The target is a DUF4174 domain-containing protein from Catalinimonas.

Target sequence: MKIINIYLIIILISMSKPALSQGIQIPGPYHWKNRIILLFSSNHGDKYQQQLEVFNTESAGMKDRDLVVFYIKDNIVESPKGKTYNEKEAERLREQFQIVENAFSVILIGKDGTQKLKQDEVLSTDKLFAVIDAMPMRRREMRQDGNY

Starting binder sequence: QSEILKELKSYDIKELDKDPKKQAEVIEALLKLYENGEYDEIFEFLEEFFERIKNEEFKKKFQQLMALVS

Here is the predicted structure of the unmutated complex.
């Protein structure tokens, strides 16, 4: 009696297909155009309100440095242009930048798309501007705008 | 100094894109400019050549250099 070897060729192609991104892209469309602030906060944090006031007081200096702000709360994200995204996008961004739920954090992304600063306390514009103004690219921008 | 930038600009971009030894020489020269604080020369080279580089590994090294100055 012959034993029939049945070779079940199950090609389990475990292919890691690239997922299409449907959310906010950092740096995305801001790459080489803007410096990005990611402002992570709880919905009800005093630090968030203090940070907004700091930025609003120096809005001209922020614009001069090509800064745009993403507001990432527990349940909503607001883009620099005012578009809003839901809780899934807020959770995705917290995971991407390693920010625990309900934490306050401020992240600076340079024009090259890399992280330059991350802190869990209110970021003064004095510190923010000092960090940016030390960048060779920023110093070149200031020479090109002010030298003639 | 400006001799480094002049030598960097003499490379044929098509040949450079295919030659790992010349790629390493270019990266070393750019790092020397960085160490000397000659950042404007780095920016001038990268602005002229960055978009023309097609080799992804070589382009990644330029991006890493840009992170130092951006």
């Amino acid at each position: 009696m012959k034993i029939i070897n049945i070779y079940l060729i199950i090609i389990l192609i475990s292919m890691s297909k690239p997922a299409l991104s449907q959310g906010i892209q950092i740096p995305g469309p801001y790459h080489w155009k803007n410096r990005i602030i990611l402002l992570f906060s709880s919905n009800h944090g005093d630090k968030y309100q203090q940070q907004l006031e700091v930025f609003n007081t120096e809005s001209a200096g922020m614009k001069d440095r090509d800064l745009v702000v993403f507001y990432i709360k527990d349940n909503i994200v607001e883009s620099p242009k005012g578009k809003t995204y839901n809780e899934k996008e807020a959770e995705r961004l917290r995971e991407q930048f390693q920010i625990v739920e309900n934490a306050f954090s401020v992240i600076l992304i340079g024009k090259d798309g890399t992280q330059k600063l991350k802190q869990d306390e209110v970021l003064s514009t004095d510190k923010l501007f000092a960090v940016i103004d030390a960048m060779p690219m920023r110093r070149r921008e200031m020479r090109q705008d002010g030298n003639y | 100094q400006s001799e480094i930038l002049k030598e960097l600009k003499s490379y044929d971009i098509k040949e450079l894109d295919k030659d790992p030894k010349k790629q390493a020489e270019v990266i070393e020269a750019l790092l020397k400019l960085y160490e000397n604080g000659e950042y404007d020369e780095i920016f001038e080279f990268l602005e002229e050549f960055f978009e023309r580089i097609k080799n992804e590994e070589f382009k990644k090294k330029f991006q890493q250099l840009m992170a130092l100055v951006s």

All structures and effects on binding described here are computed, and none has been tested experimentally.

Q: The binder ends in Ser70, which rests against the target's Asp112 and Met137. Would the S70V mutant be preferred over the starting sequence for engaging the target?

A: No, the starting sequence is predicted to bind better and remains the parent. Val70 keeps both contacts and also reaches the target's Trp32 and Lys111. Touching more residues does not help here, perhaps because a branched, nonpolar side chain fits less comfortably than serine beside the charged Asp112.

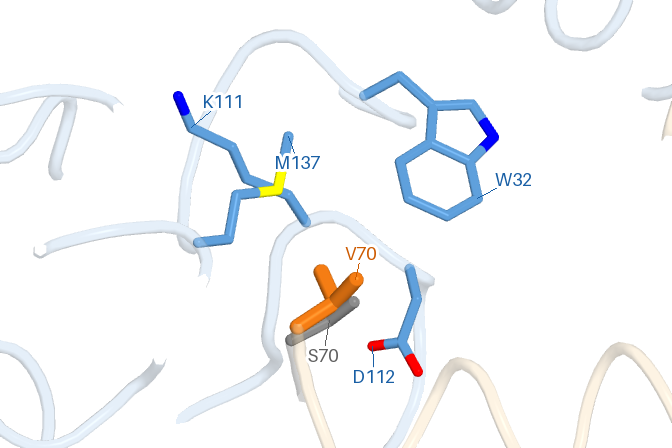
S70V near the target's Trp32, Lys111, Asp112 and Met137, with the old binder overlaid on the new pose (old side chain gray, new one orange, target residues blue). These views use one predicted model apiece and draw its polar contacts as dashes; the text follows the consensus of the predictions, so the two can differ.

Q: Consider S70N, which puts a larger polar group where serine meets the target's Asp112 and Met137. Does it raise, lower, or preserve binding?

A: It lowers predicted binding sharply, and the model cannot place the binder reliably. Valine and asparagine are both bulkier than serine, so room may matter more than polarity at this spot.

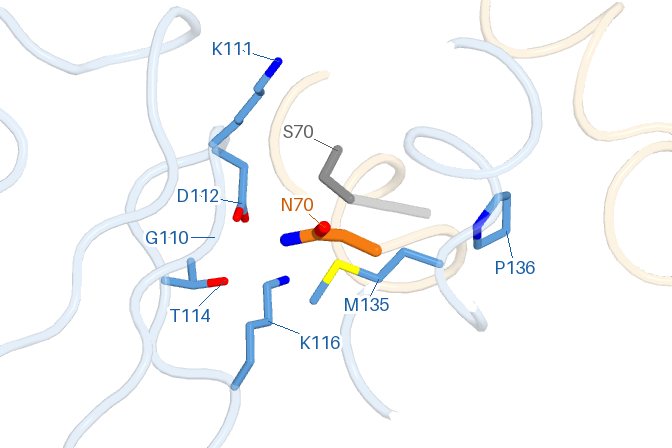
S70N overlaid on the parent's pose, near target residues including Asp112, Thr114, Lys116 and Met135.

Q: Leu46, in the binder's fourth helix, has no lasting contact with the target. With L46H, would the binder hold on more firmly?

A: Yes, much more firmly in the prediction, and this mutant becomes the parent sequence. His46 lies against the target's Trp32, while the binder's Asp40 gains a contact with the target's Arg140. Histidine's flat ring is a plausible partner for tryptophan, and it may help seat the whole helix.

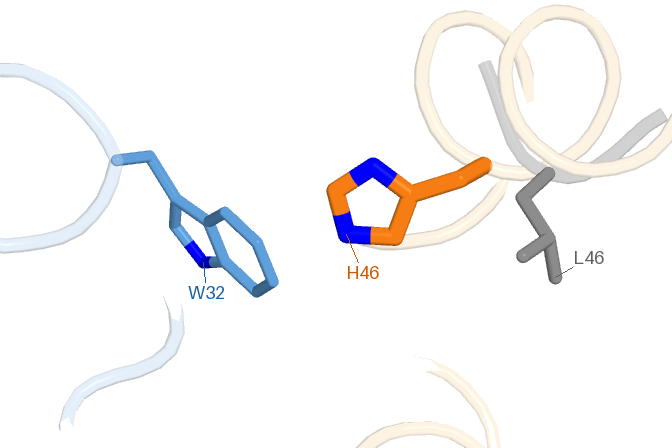
L46H beside the target's Trp32.

Q: In that same helix, Phe43 sits against the target's Pro136, Met137 and Arg140, while Glu51 has no regular partner on the target. Rank F43Y/E51K against the parent sequence: which binds more strongly?

A: The parent is predicted to bind far more strongly. Tyr43 keeps all three contacts and adds a hydrogen bond to the backbone of Met137, and Lys51 stays clear of the target. The binder's Asp40 trades its packing against Arg140 for a salt bridge. These added polar bonds do not explain the loss, which could come from either change.

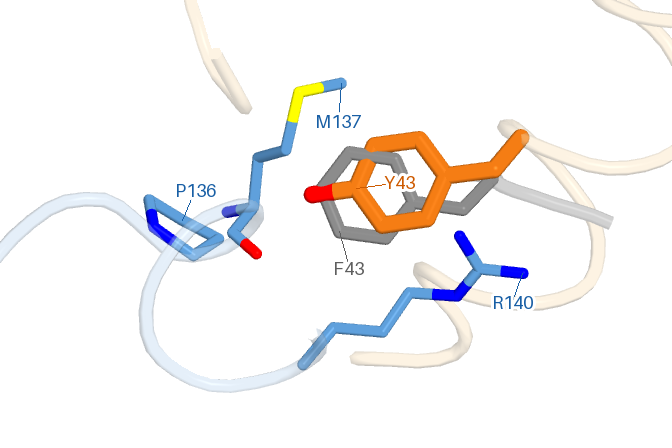
F43Y with the target's Pro136, Met137 and Arg140.

Q: The binder's Asp40 touches the target's Arg140 and forms a salt bridge with its Arg143. What is the expected binding outcome of D40Y?

A: Probably much weaker binding, with no dependable pose for the complex. Tyrosine removes a negative charge beside two arginines and puts a large ring in its place. Either the lost attraction or the extra bulk could be responsible.

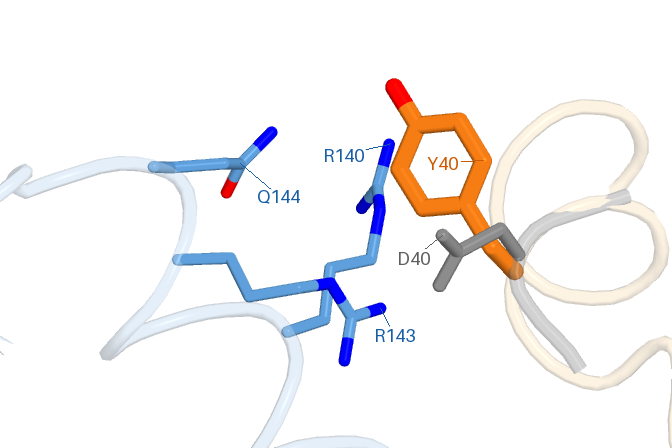
D40Y overlaid on the parent's pose, near the target's Arg140, Arg143 and Gln144.

Q: The binder's Glu51 lies outside the interface, and its Ser70 touches the target's Asp112 and Met137. Would E51H/S70P be preferred over the parent sequence?

A: No, the parent is predicted to bind far better, and the mutant's placement is uncertain. Proline could disturb the backbone next to the binder's Val69, which makes a backbone-to-backbone hydrogen bond with Met137. That would fit the sensitivity of position 70, but His51 may also contribute.

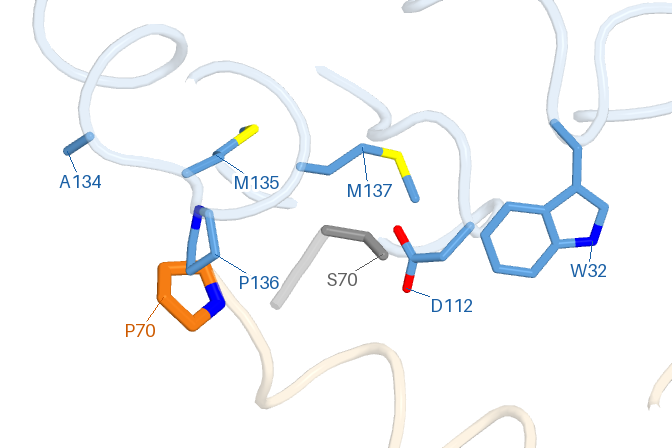
S70P from E51H/S70P, overlaid on the parent's pose near target residues including Trp32, Asp112, Pro136 and Met137.

Q: Consider F43N, which replaces the binder's ring against the target's Pro136, Met137 and Arg140. Does it raise, lower, or preserve binding?

A: It greatly lowers predicted binding, and no convincing pose emerges. Proline, methionine and the stalk of arginine offer a largely nonpolar surface, which a short, polar asparagine probably covers poorly.

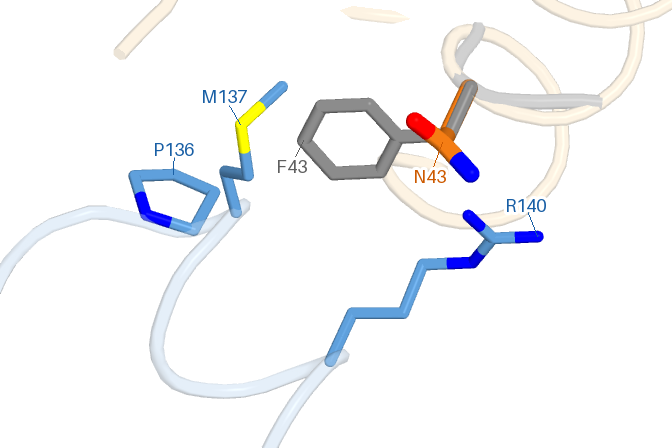
F43N overlaid on the parent's pose, with the target's Pro136, Met137 and Arg140.

Q: The binder's Phe43 covers that same patch, and its Ser70 meets the target's Asp112 and Met137. With F43K/S70P, would the binder hold on more firmly?

A: No, the expected hold is far weaker, and the model cannot settle on a bound arrangement. Lysine would bring a positive charge close to the target's Arg140, while proline would constrain the binder's tail. Both are plausible liabilities, and this pair cannot separate them.

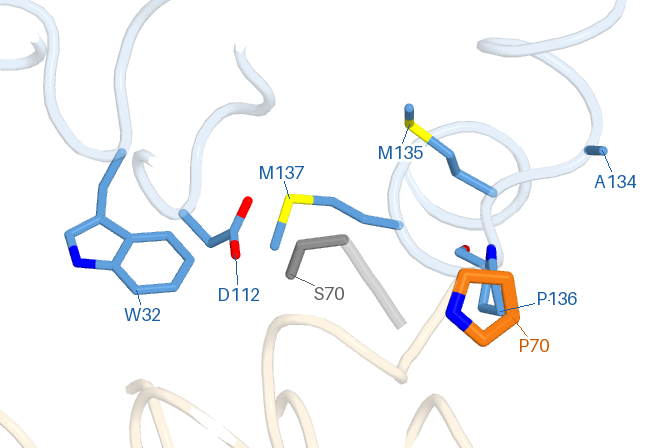
S70P from F43K/S70P, overlaid on the parent's pose near target residues including Trp32, Asp112, Pro136 and Met137.

Q: Met66, in the binder's fifth helix, leans on the target's Trp32. Rank M66V against the parent sequence: which binds more strongly?

A: The parent does, according to the prediction. Val66 still touches Trp32, so the contact itself survives. A long, flexible methionine may cover the ring better, and valine's branching near the backbone also makes it less comfortable in a helix.

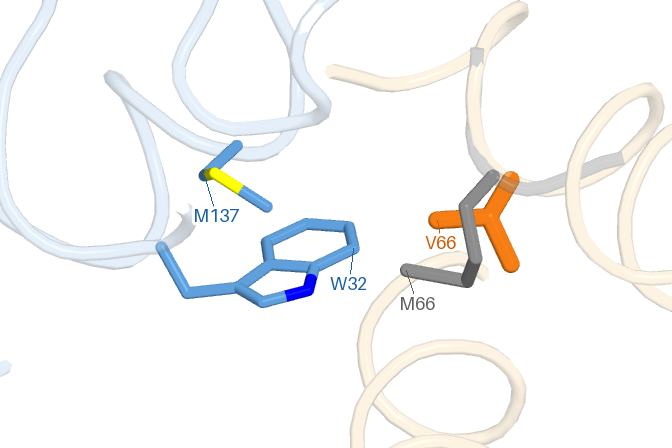
M66V with the target's Trp32 and Met137.

Q: The binder's Asp40 engages the target's Arg140 and Arg143, and its Phe43 contacts Pro136, Met137 and Arg140. What is the expected binding outcome of D40N/F43E?

A: Probably greatly diminished binding, without a trustworthy pose. The pair removes the charge that matches Arg143 and places one over the nonpolar patch. Nearby arginines do not seem enough to make this relocation of charge pay, though neither change is tested alone.

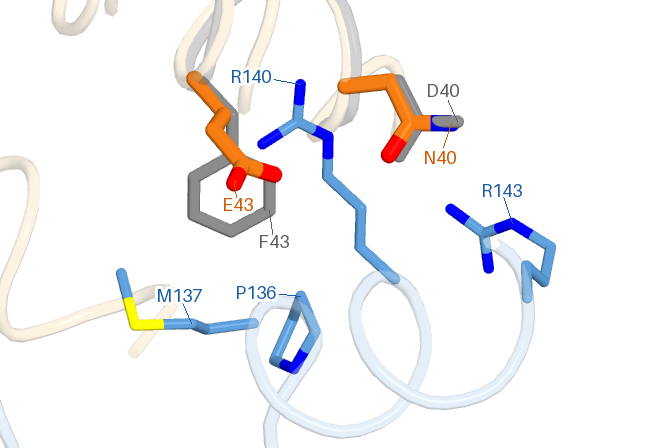
D40N/F43E overlaid on the parent's pose, with the target's Pro136, Met137, Arg140 and Arg143.

Q: The binder's Phe43 rests on the target's Pro136, Met137 and Arg140, whereas its Glu51 makes no persistent contact. Would F43L/E51P be preferred over the parent sequence?

A: Yes, it is predicted to bind better, and both changes pass into the new parent sequence. Leu43 touches the same three residues, and Pro51 remains off the interface. Leucine may fit the patch more neatly while keeping it nonpolar, but proline could also act by reshaping the helix, so this mutant alone cannot assign the credit.

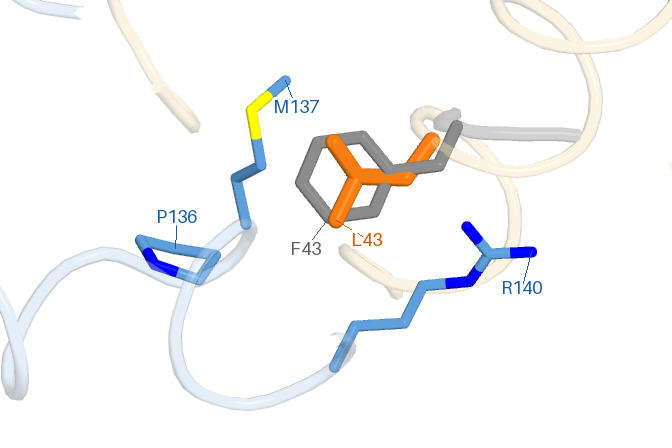
F43L against the target's Pro136, Met137 and Arg140.

Q: Ala67, in the binder's fifth helix, hydrogen-bonds through its backbone to the target's Lys116. Consider A67S. Does it raise, lower, or preserve binding?

A: It roughly preserves predicted binding, and the parent keeps alanine. Ser67 makes the same hydrogen bond. Since that bond uses the backbone, exchanging one small side chain for another probably matters little.

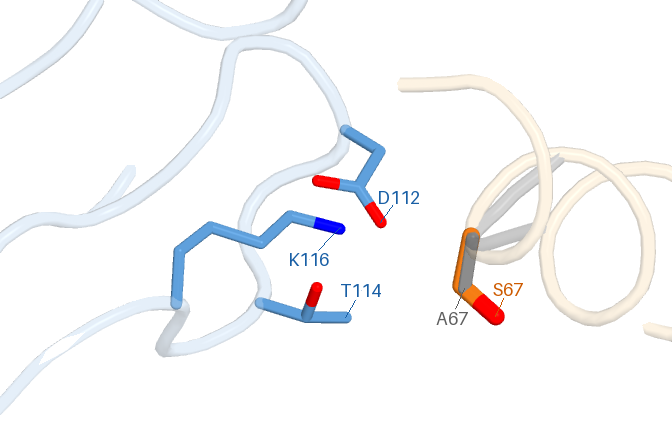
A67S near the target's Asp112, Thr114 and Lys116.

Q: Lys61, also in the fifth helix, has no consistent contact with the target. With K61S, would the binder hold on more firmly?

A: No, the modeled hold is about as firm as before, so the change is left behind. Ser61 does not engage the target either, which suggests that losing this positive charge has little bearing on the interface.

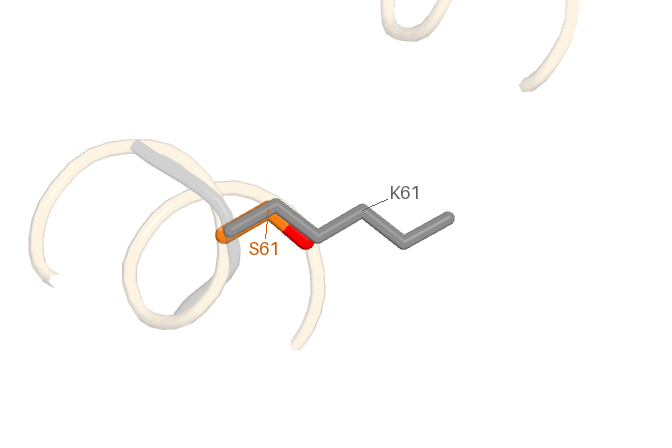
K61S, with no target residue close enough to be drawn.

Q: The binder's Leu43 contacts the target's Pro136, Met137 and Arg140, and the backbone of its Ala67 bonds to Lys116. Rank L43F/A67S against the parent sequence: which binds more strongly?

A: The parent is predicted to bind more strongly. Both new residues keep the old contacts, but the binder shifts on the target. Because A67S alone makes little difference, the return to phenylalanine is the likelier cause. Pro51 is present in both sequences, so the comparison supports the idea that leucine itself fits better.

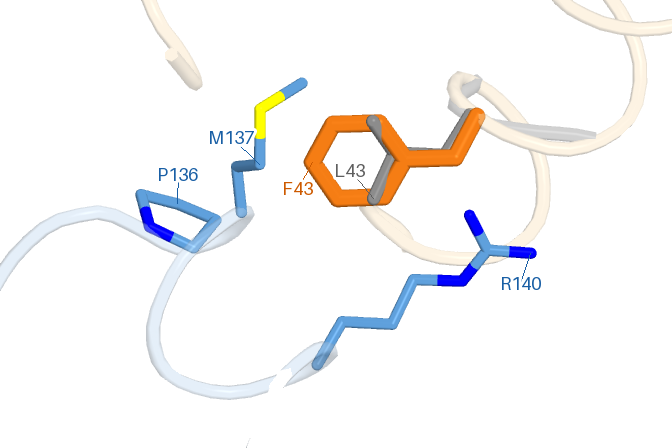
L43F with the target's Pro136, Met137 and Arg140, the old binder overlaid on the new pose.

Q: The binder's Leu43 covers the target's Pro136, Met137 and Arg140, while its Met66 lies against Trp32. What is the expected binding outcome of L43W/M66R?

A: Probably a steep drop in binding, and the binder's position becomes unreliable. Tryptophan may be too large for a site that seems to prefer leucine to phenylalanine, and arginine puts a charge into a nonpolar contact. Either or both could account for the result.

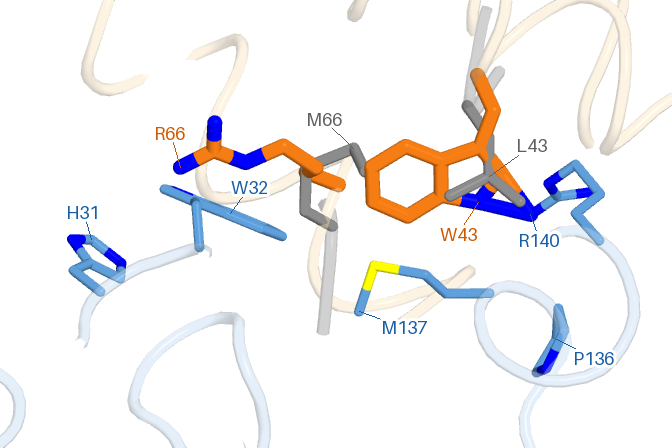
L43W/M66R with the target's His31, Trp32, Pro136, Met137 and Arg140.

Q: Leu65 neighbors Met66 in the binder but does not steadily touch the target. Would L65V be preferred over the parent sequence?

A: No, neither is predicted to bind better, and leucine stays. Val65 also makes no lasting contact. The same valine substitution is costly one position along, probably because that side chain faces the target's Trp32.

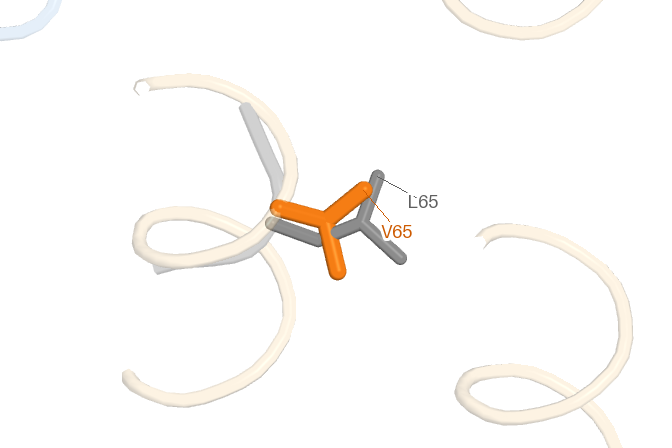
L65V, with no target residue near enough to appear.

The best design overall carries F43L/L46H/E51P. It is predicted to bind far better than the starting sequence, with a confidently modeled interface.

Final binder sequence: QSEILKELKSYDIKELDKDPKKQAEVIEALLKLYENGEYDEILEFHEEFFPRIKNEEFKKKFQQLMALVS

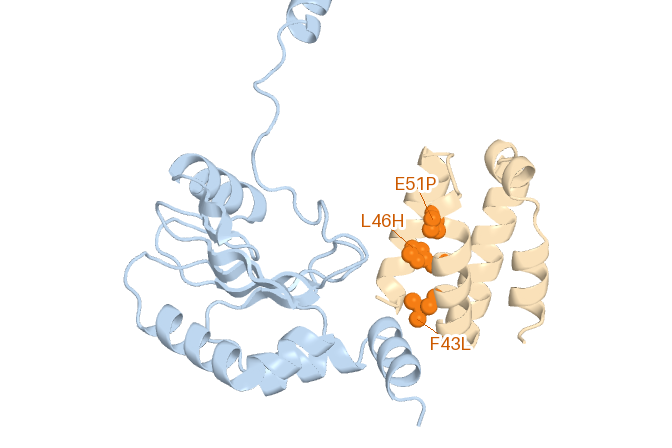
The final complex, with the target pale blue, the binder pale orange and the side chains that differ from the start shown as orange spheres.

The predictions favor a binder that covers the target's Pro136 and Met137 with a medium-sized nonpolar side chain at position 43, where leucine does best among those tried. They also favor surrounding the target's Trp32, with histidine at 46, the clearest single gain, and methionine at 66. The binder's Gln63 touches this ring in the final model too.

Acidic side chains suit the target's arginines: the binder's Asp40 pairs with Arg143, and its Glu47 with Arg140. The binder's Tyr39 and Val69 add packing on Pro136, although they, like Glu47 and Gln63, are never varied. At the tail, backbone hydrogen bonds link binder positions 67 and 69 to the target's Lys116 and Met137, with alanine or serine acceptable at 67 and a small serine favored at 70.

The predictions argue against bulkier residues at 70, an aromatic in place of Asp40, and valine at 66. Polar, charged or very large side chains at 43 also look unpromising, though most appear only alongside another change. Positions 61 and 65 tolerate the changes tried, and Pro51 is carried along with no benefit of its own established.